User: A tyrosine sits among the strand residues where this nanobody meets its target, a GFA family protein from Pseudomonadota.

Target: MVMSEQESRIWYGSCHCGQVKFTVITVLDKVVQCNCSICSKKGVLHHRVKPEQFQLLQGQEALQLYQFDTKEAKHWFCRHCGIHPFSNPRAAPDMISINVCCLDDFELDMVKPEVIPFDGRNWEAAVAKLNQQLNF

Starting nanobody: QVQLQESGGGLVQPGGSLRLSCAASGDINRLNILGWYRQSPGKQRELVATITNGGGIYHVYSVKGRFTISRENAKNAWYLQMNSLKPEDTGVYYCHAIDPEARESWGQGTQVTVSS

Modelled complex:
Amino acid sequence: MVMSEQESRIWYGSCHCGQVKFTVITVLDKVVQCNCSICSKKGVLHHRVKPEQFQLLQGQEALQLYQFDTKEAKHWFCRHCGIHPFSNPRAAPDMISINVCCLDDFELDMVKPEVIPFDGRNWEAAVAKLNQQLNF
Amino acid sequence: QVQLQESGGGLVQPGGSLRLSCAASGDINRLNILGWYRQSPGKQRELVATITNGGGIYHVYSVKGRFTISRENAKNAWYLQMNSLKPEDTGVYYCHAIDPEARESWGQGTQVTVSS
Repeated sequence: MVMSEQESRIWYGSCHCGQVKFTVITVLDKVVQCNCSICSKKGVLHHRVKPEQFQLLQGQEALQLYQFDTKEAKHWFCRHCGIHPFSNPRAAPDMISINVCCLDDFELDMVKPEVIPFDGRNWEAAVAKLNQQLNF
Repeated sequence: QVQLQESGGGLVQPGGSLRLSCAASGDINRLNILGWYRQSPGKQRELVATITNGGGIYHVYSVKGRFTISRENAKNAWYLQMNSLKPEDTGVYYCHAIDPEARESWGQGTQVTVSS
């Protein structure tokens, strides 16, 4: 059982230079650790949210899109400081995957989310299990 | 920062309804997120609902289906319609706003009491 009373709160997030600022309304109960080529280089822990849970406060003009291979996933980064605060994942392109390390008050040892490994190197075989584990 | 003032609180019996209003001193279209929080006796202030400048609406689990946030840009105001009120909804309700710089604005609070 994740935390009783499962009430969402507002989390504030930013890139390093502060030009990208956003909020996420969520219970940080689960994070995904993907081993694919880009995610392992980012060192990212992902938390997937629906669009209504996410609000970009500022920095649209600082955000730049990176895509590769099939160009299905959208990787957004701050062009000024290089931080990747969020993405639109291949497995759910209408959702937003938050880099939880960009949430200003996030500390893994304090929040203690369930860490779900995802074998992104074998995406087709792994994706159905991931979607089941991230049930919304 | 904008100044926020709540109104519409009061005493109501269980199952009743109240409509809270938040009036802002400035143009609410310059605010990214408008919201309502509440603080029940002996508890921390907690989120109730939000509405974004793009119209996205979020209600927390405990009020979903009973409360409805809405906004009226022409009046620089937003509202919380509270139906099917329970004693557990008793508390001080605060309107809240977040601007593009992530600066917060808070109202002074309005008391809602649900008791028989």

How do they fit together?

Reply: The structures and binding effects described here all come from prediction, not measurement. Numbering runs sequentially along each chain, without an antibody scheme.

That tyrosine, target Tyr12, touches Ile98, Ala102 and Glu104 of the binder's CDR3 loop. CDR1 lies against target Thr23, Gln55 and Leu57, and CDR2 against Ser8, Ile25 and Gln55. The nanobody's framework reaches target Glu7, Arg9 and Ile10.

User: What do the binder changes Thr52Asp and Ala102Leu do to the strength of the complex?

Reply: They are predicted to weaken it greatly, so the starting design remains the current lead. Thr52 in CDR2 rests against target Gln55, and Ala102 against target Tyr12. The variant has no reliable placement, leaving it open whether the new charge or the extra bulk is responsible.

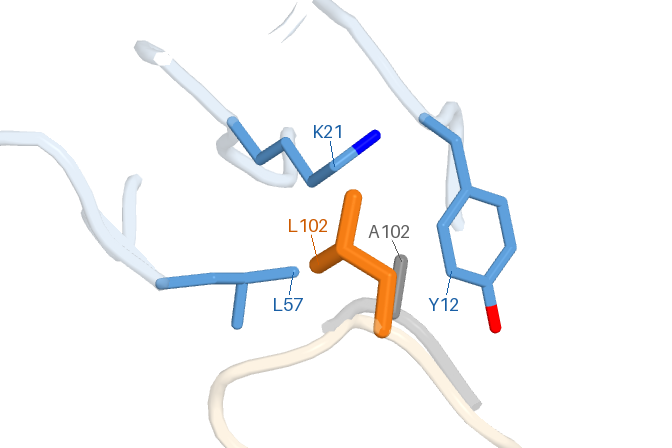
Ala102Leu is laid onto the starting pose near target Tyr12, Lys21 and Leu57, with the old side chain gray, the new one orange and target residues blue. Here and below, any dashes link polar atoms that lie close in one sampled model; a bond that most other predictions lack is treated as absent in the text.

User: Does binding get worse or better with Ile33Val and Thr52Asn?

Reply: Better, the predictions say, and this becomes the current lead. In CDR1, the smaller Val33 keeps target Gln55 but gives up Thr23 and Leu57. Asn52 adds a hydrogen bond to that glutamine, and binder Asn32 now touches it too. Amides can both donate and accept hydrogen bonds, which may suit the pairing, though neither change is tested alone.

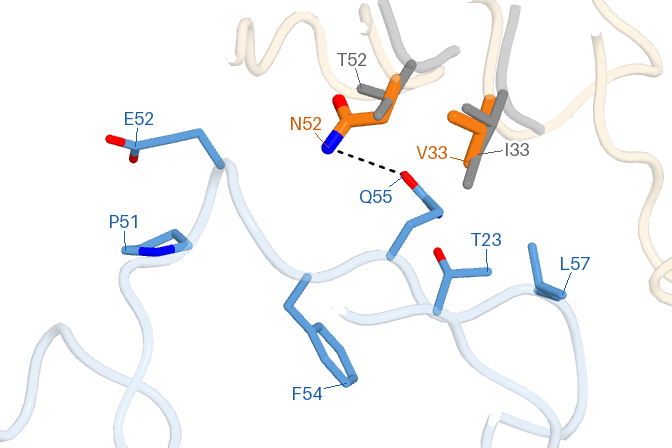
Ile33Val and Thr52Asn are shown with target Thr23, Gln55 and Leu57.

User: Characterise the binding outcome of Asn53Gln with Ile57Arg, both in CDR2.

Reply: Improved predicted binding, so both carry forward. Asn53 only grazes target Gln55, whereas the longer binder Gln53 lies against it and hydrogen-bonds through both backbone and side chain. Binder Asn52 trades its bond to target Gln55 for one to the backbone of target Pro51. Arg57, like the isoleucine, hardly reaches target Glu52, so glutamine's reach is a plausible but unproven explanation.

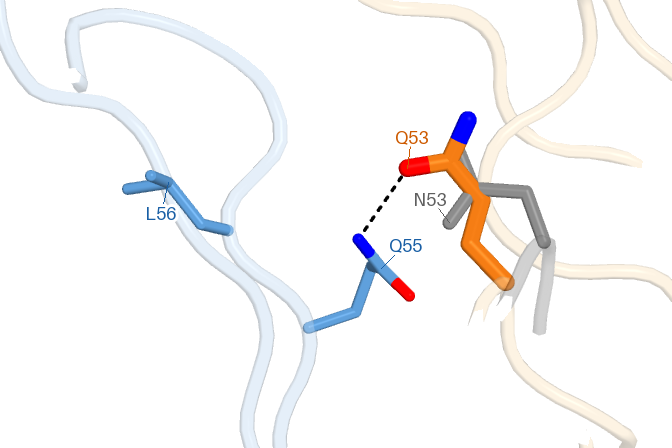
Asn53Gln is shown beside target Gln55 and Leu56.

User: I wonder whether Leu31Phe and Asn32Lys, in CDR1, make this a weaker binder.

Reply: Not weaker; predicted to be stronger, in fact, and this is now the current lead. Position 31 has no stable target contact before or after. Lys32 stays against target Gln55 and Leu57 but lacks asparagine's hydrogen bonds to the backbone of Leu56 and Leu57. Binder Gln53 also loses its packing against target Gln55. The contacts don't explain the gain.

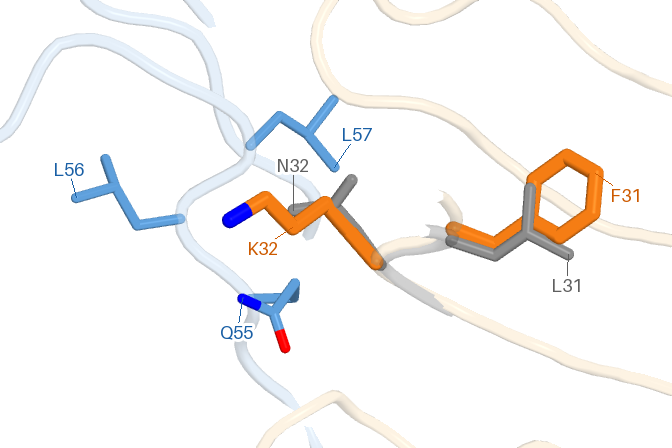
Leu31Phe and Asn32Lys appear with target Gln55, Leu56 and Leu57.

User: What do Lys32Pro and Asp99Glu do to the strength of the complex?

Reply: They weaken it in the prediction, and neither is kept. Pro32 retains lysine's contacts, and position 99 in CDR3 still only brushes target Leu57. Elsewhere, binder Leu47 shifts from target Ile10 to Ile25, binder Ile98 also leaves Ile10, and binder Pro100 loses its backbone hydrogen bond to target Gln58. Proline's rigidity or the longer acid may displace the loops.

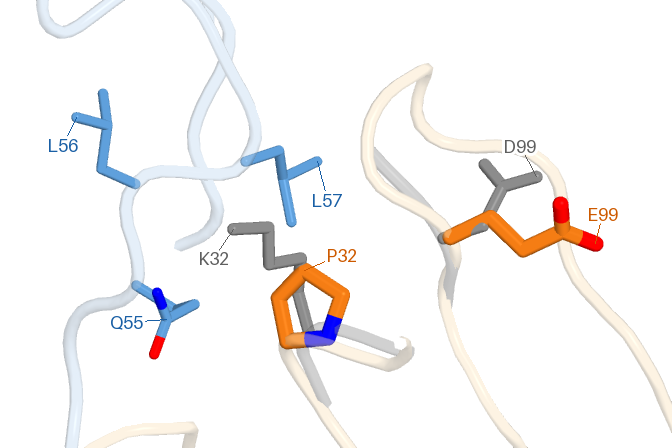
Lys32Pro and Asp99Glu are drawn with target Gln55, Leu56 and Leu57.

User: Is binding worse or better with Lys32Leu and Gln53Asn?

Reply: Much worse, by prediction, so the current lead stays. Leucine removes a charge beside target Gln55 and Leu57, while asparagine shortens a side chain that hydrogen-bonds to Gln55. No dependable pose emerges, but lost reach would fit asparagine's marginal contact earlier.

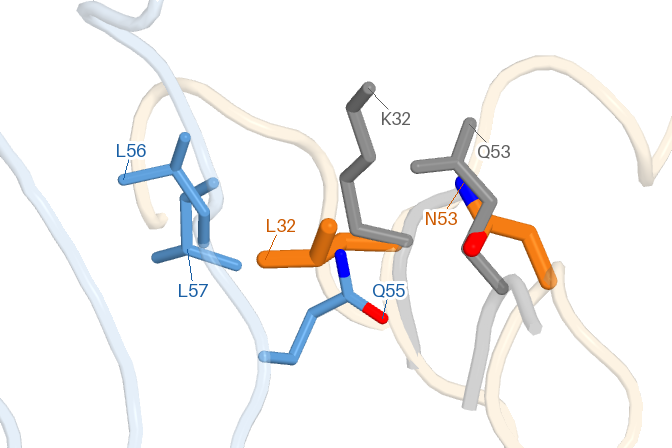
Lys32Leu and Gln53Asn are overlaid on the current lead's pose near target Gln55, Leu56 and Leu57.

User: Characterise the outcome of Lys32Met with Ile98Tyr.

Reply: Severely impaired binding is predicted, and both are dropped. Binder Ile98 fits against target Ile10, Tyr12 and Leu57, a hydrophobic patch where tyrosine may be too large. Methionine also removes the charge at position 32. Without a trustworthy pose, the new contacts are unknown.

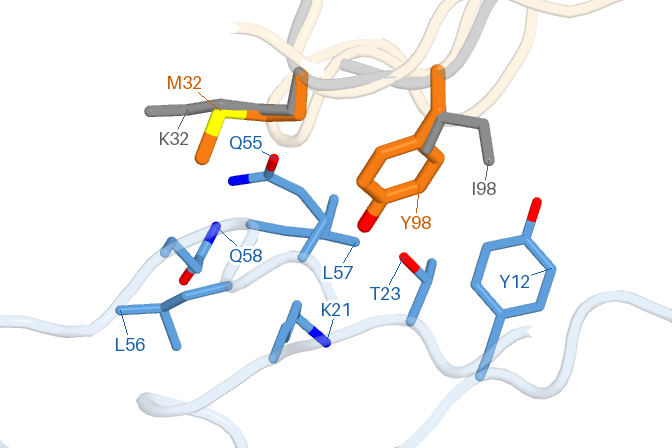
Ile98Tyr and Lys32Met are laid onto the current lead's pose near target Tyr12, Gln55 and Leu57.

User: Might Gln53Arg and Tyr58Leu make this a weaker binder?

Reply: Yes, far weaker as modelled, so neither carries forward. In CDR2, Tyr58 hydrogen-bonds to target Ser8 and lies against the target's Ile25, Glu52 and Gln53. Leucine has neither its hydroxyl nor its broad ring, and arginine may not reproduce the binder glutamine's bonds to target Gln55. Both are inferences, since the variant cannot be placed reliably.

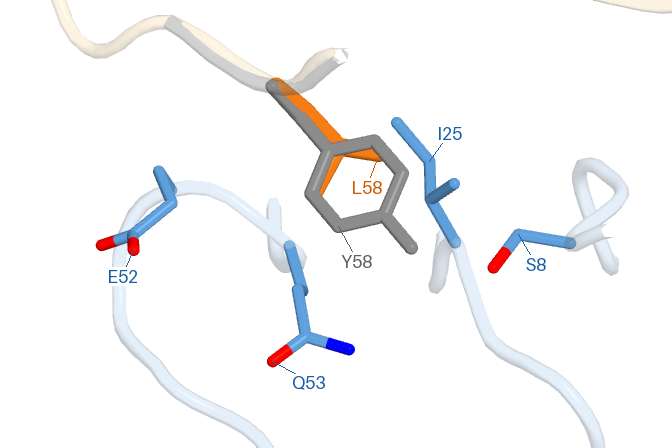
Tyr58Leu is overlaid on the current lead's pose among target Ser8, Ile25, Glu52 and Gln53.

User: What do Ile98Leu and Pro100Thr, both in CDR3, do to the complex?

Reply: They sharply reduce its computed strength, and the current lead stands. Leucine branches differently from isoleucine and may fit target Ile10, Tyr12 and Leu57 less well. Threonine could loosen the backbone that bonds to target Gln58. The variant's pose is too uncertain to check either idea.

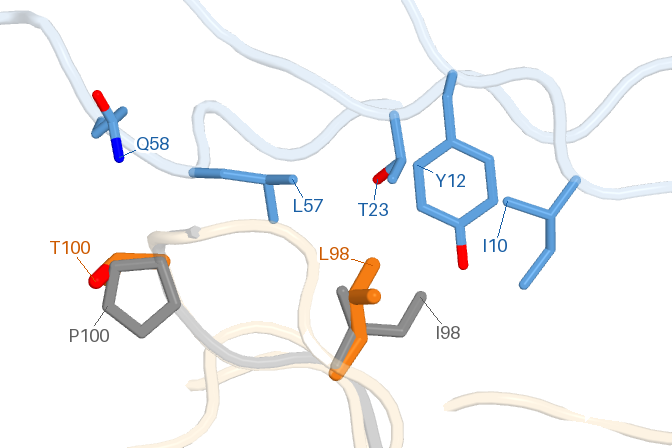
Ile98Leu and Pro100Thr are set on the current lead's pose near target Ile10, Tyr12, Leu57 and Gln58.

User: Does binding get worse or better with Thr50Asp and Pro100Glu?

Reply: It is expected to get far worse, so both are discarded. Thr50 in CDR2 touches target Ile25, a nonpolar neighbour that would poorly compensate aspartate for shedding water. Glutamate adds another negative charge and removes the proline beside target Gln58. No convincing pose shows where either acid goes.

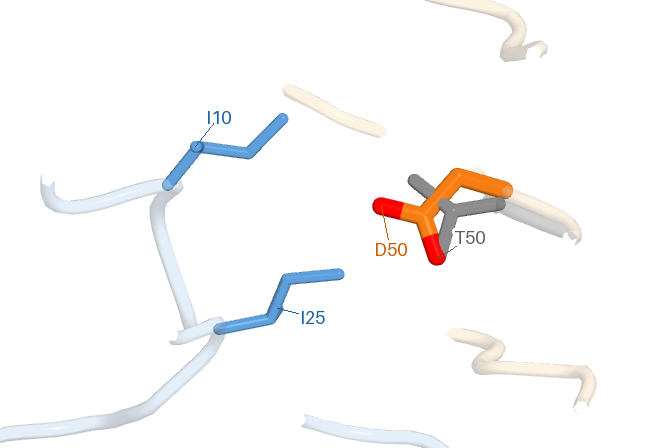
Thr50Asp is laid onto the current lead's pose beside target Ile10 and Ile25.

User: Characterise the outcome of Thr50Phe with Gly54Asp, both in CDR2.

Reply: Greatly impaired predicted binding, leaving the current lead in place. Phe50 keeps target Ile25 and reaches target Gln53, while Asp54 loses glycine's faint contact with target Gln55. Binder Asn52 loses its bonds to the backbone of target Pro51 and Phe54, and binder Leu47 leaves target Ile10. A bulky ring, or the loss of glycine's flexibility, may distort the loop.

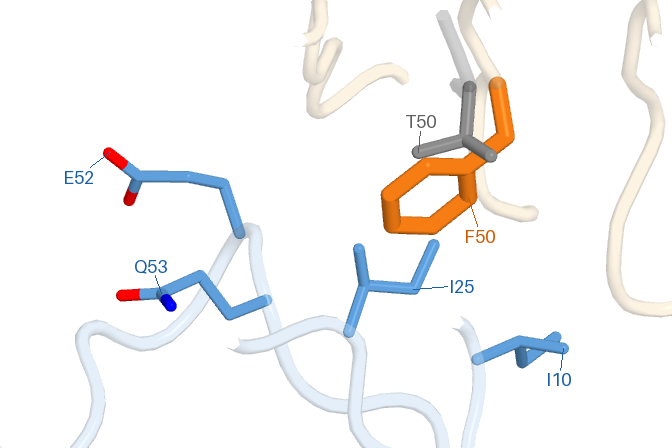
Thr50Phe is shown with target Ile10, Ile25, Glu52 and Gln53.

User: Would Gly56Thr and Pro100Ala make this a weaker binder?

Reply: Not weaker, just about equivalent in the prediction, so the current lead stays. Thr56 in CDR2 settles against target Glu52, which glycine only skims, while Ala100 loses the backbone bond to target Gln58. Binder Asn52 bonds to target Gln55 instead of the Pro51 and Phe54 backbone, and binder Lys32 leaves Gln55. Gains and losses may cancel.

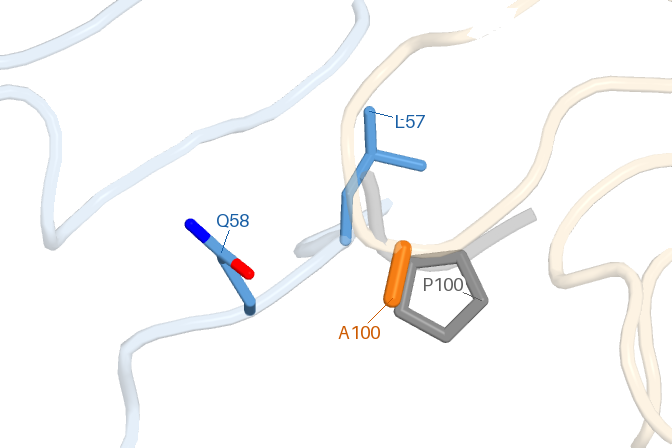
Pro100Ala is shown beside target Leu57 and Gln58.

User: What does Pro100Ala do to the strength of the complex when paired with His96Gln?

Reply: Nothing notable is predicted, and neither is adopted. In CDR3, His96 grazes target Ile10 and Tyr12, and Gln96 only Tyr12. Binder Leu47 and Ile98 lose target Ile10, with Leu47 gaining target Ile25. This time Ala100 keeps the backbone bond to target Gln58, so that bond does not require proline.

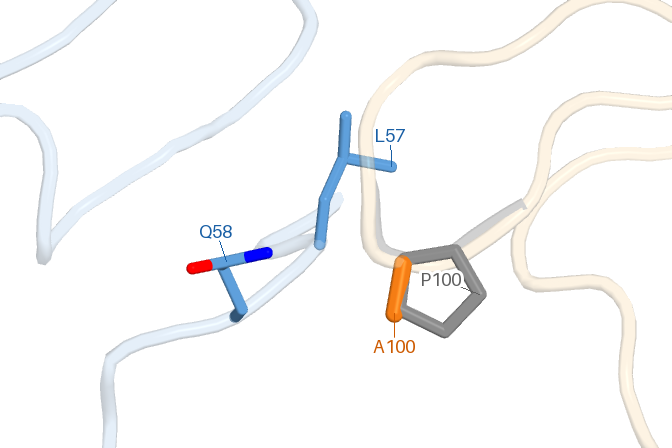
Pro100Ala in this variant is drawn with target Leu57 and Gln58.

User: Is binding worse or better with Gly56Phe and Glu101Leu?

Reply: Far worse, as computed, so both are left behind. Gly56 scarcely meets target Glu52, and Glu101 in CDR3 only brushes target Lys21 and Gln58. Such light contacts don't explain the drop, and the variant has no reliable pose. Large hydrophobic groups may simply be ill suited to these polar edges.

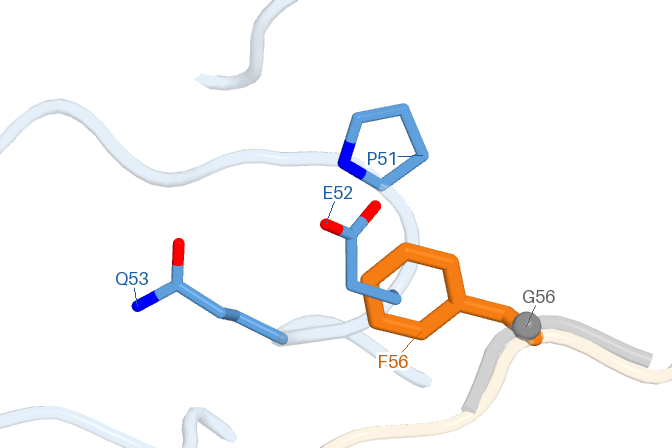
Gly56Phe is overlaid on the current lead's pose near target Pro51, Glu52 and Gln53.

User: Characterise the outcome of Lys32Phe with Gly54Leu.

Reply: Heavily impaired binding is predicted, and the current lead holds. Phenylalanine replaces the flexible lysine against target Gln55 and Leu57, and leucine adds bulk where glycine just reaches Gln55. Crowding is possible, but there is no credible pose to confirm it.

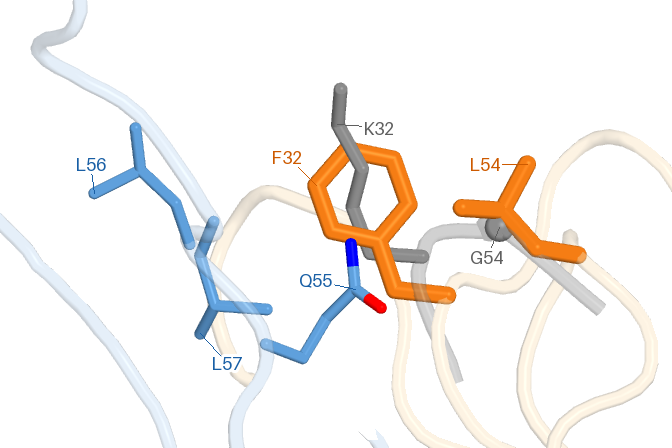
Lys32Phe and Gly54Leu appear with target Gln55, Leu56 and Leu57.

User: Which design is best overall?

Reply: The one carrying Leu31Phe, Asn32Lys, Ile33Val, Thr52Asn, Asn53Gln and Ile57Arg. It is predicted to bind far better than the start, with a confidently modelled interface.

Its sequence: QVQLQESGGGLVQPGGSLRLSCAASGDINRFKVLGWYRQSPGKQRELVATINQGGGRYHVYSVKGRFTISRENAKNAWYLQMNSLKPEDTGVYYCHAIDPEARESWGQGTQVTVSS

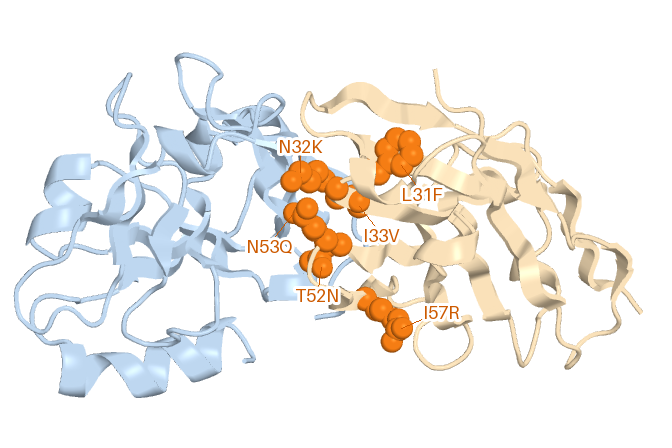
The whole final complex shows the target in pale blue and the binder in pale orange, with side chains that differ from the start as orange spheres.

User: What does this target want from a binder?

Reply: The predictions favor neutral amides around target Gln55: binder Gln53 bonding to it, and Asn52 bonding to the nearby target backbone, with Lys32 and a compact Val33 alongside. They also favor keeping binder Ile98 on the hydrophobic patch, small Thr50 against target Ile25, and aromatic Tyr58 spanning target Ser8 and Ile25. Binder Ala102 and Glu104 cover target Tyr12, while framework Leu47, Val60 and Ser62 meet the target's Glu7 to Ile10 stretch. Binder position 100 tolerates proline or alanine.

The predictions disfavor variants with aspartate at binder position 50 or 52, hydrophobic replacements for Lys32, substitutes for Gly54, Tyr58 or Ile98, or phenylalanine at 50 or 56. Because every variant pairs changes, these cautions apply most firmly to the combinations tried.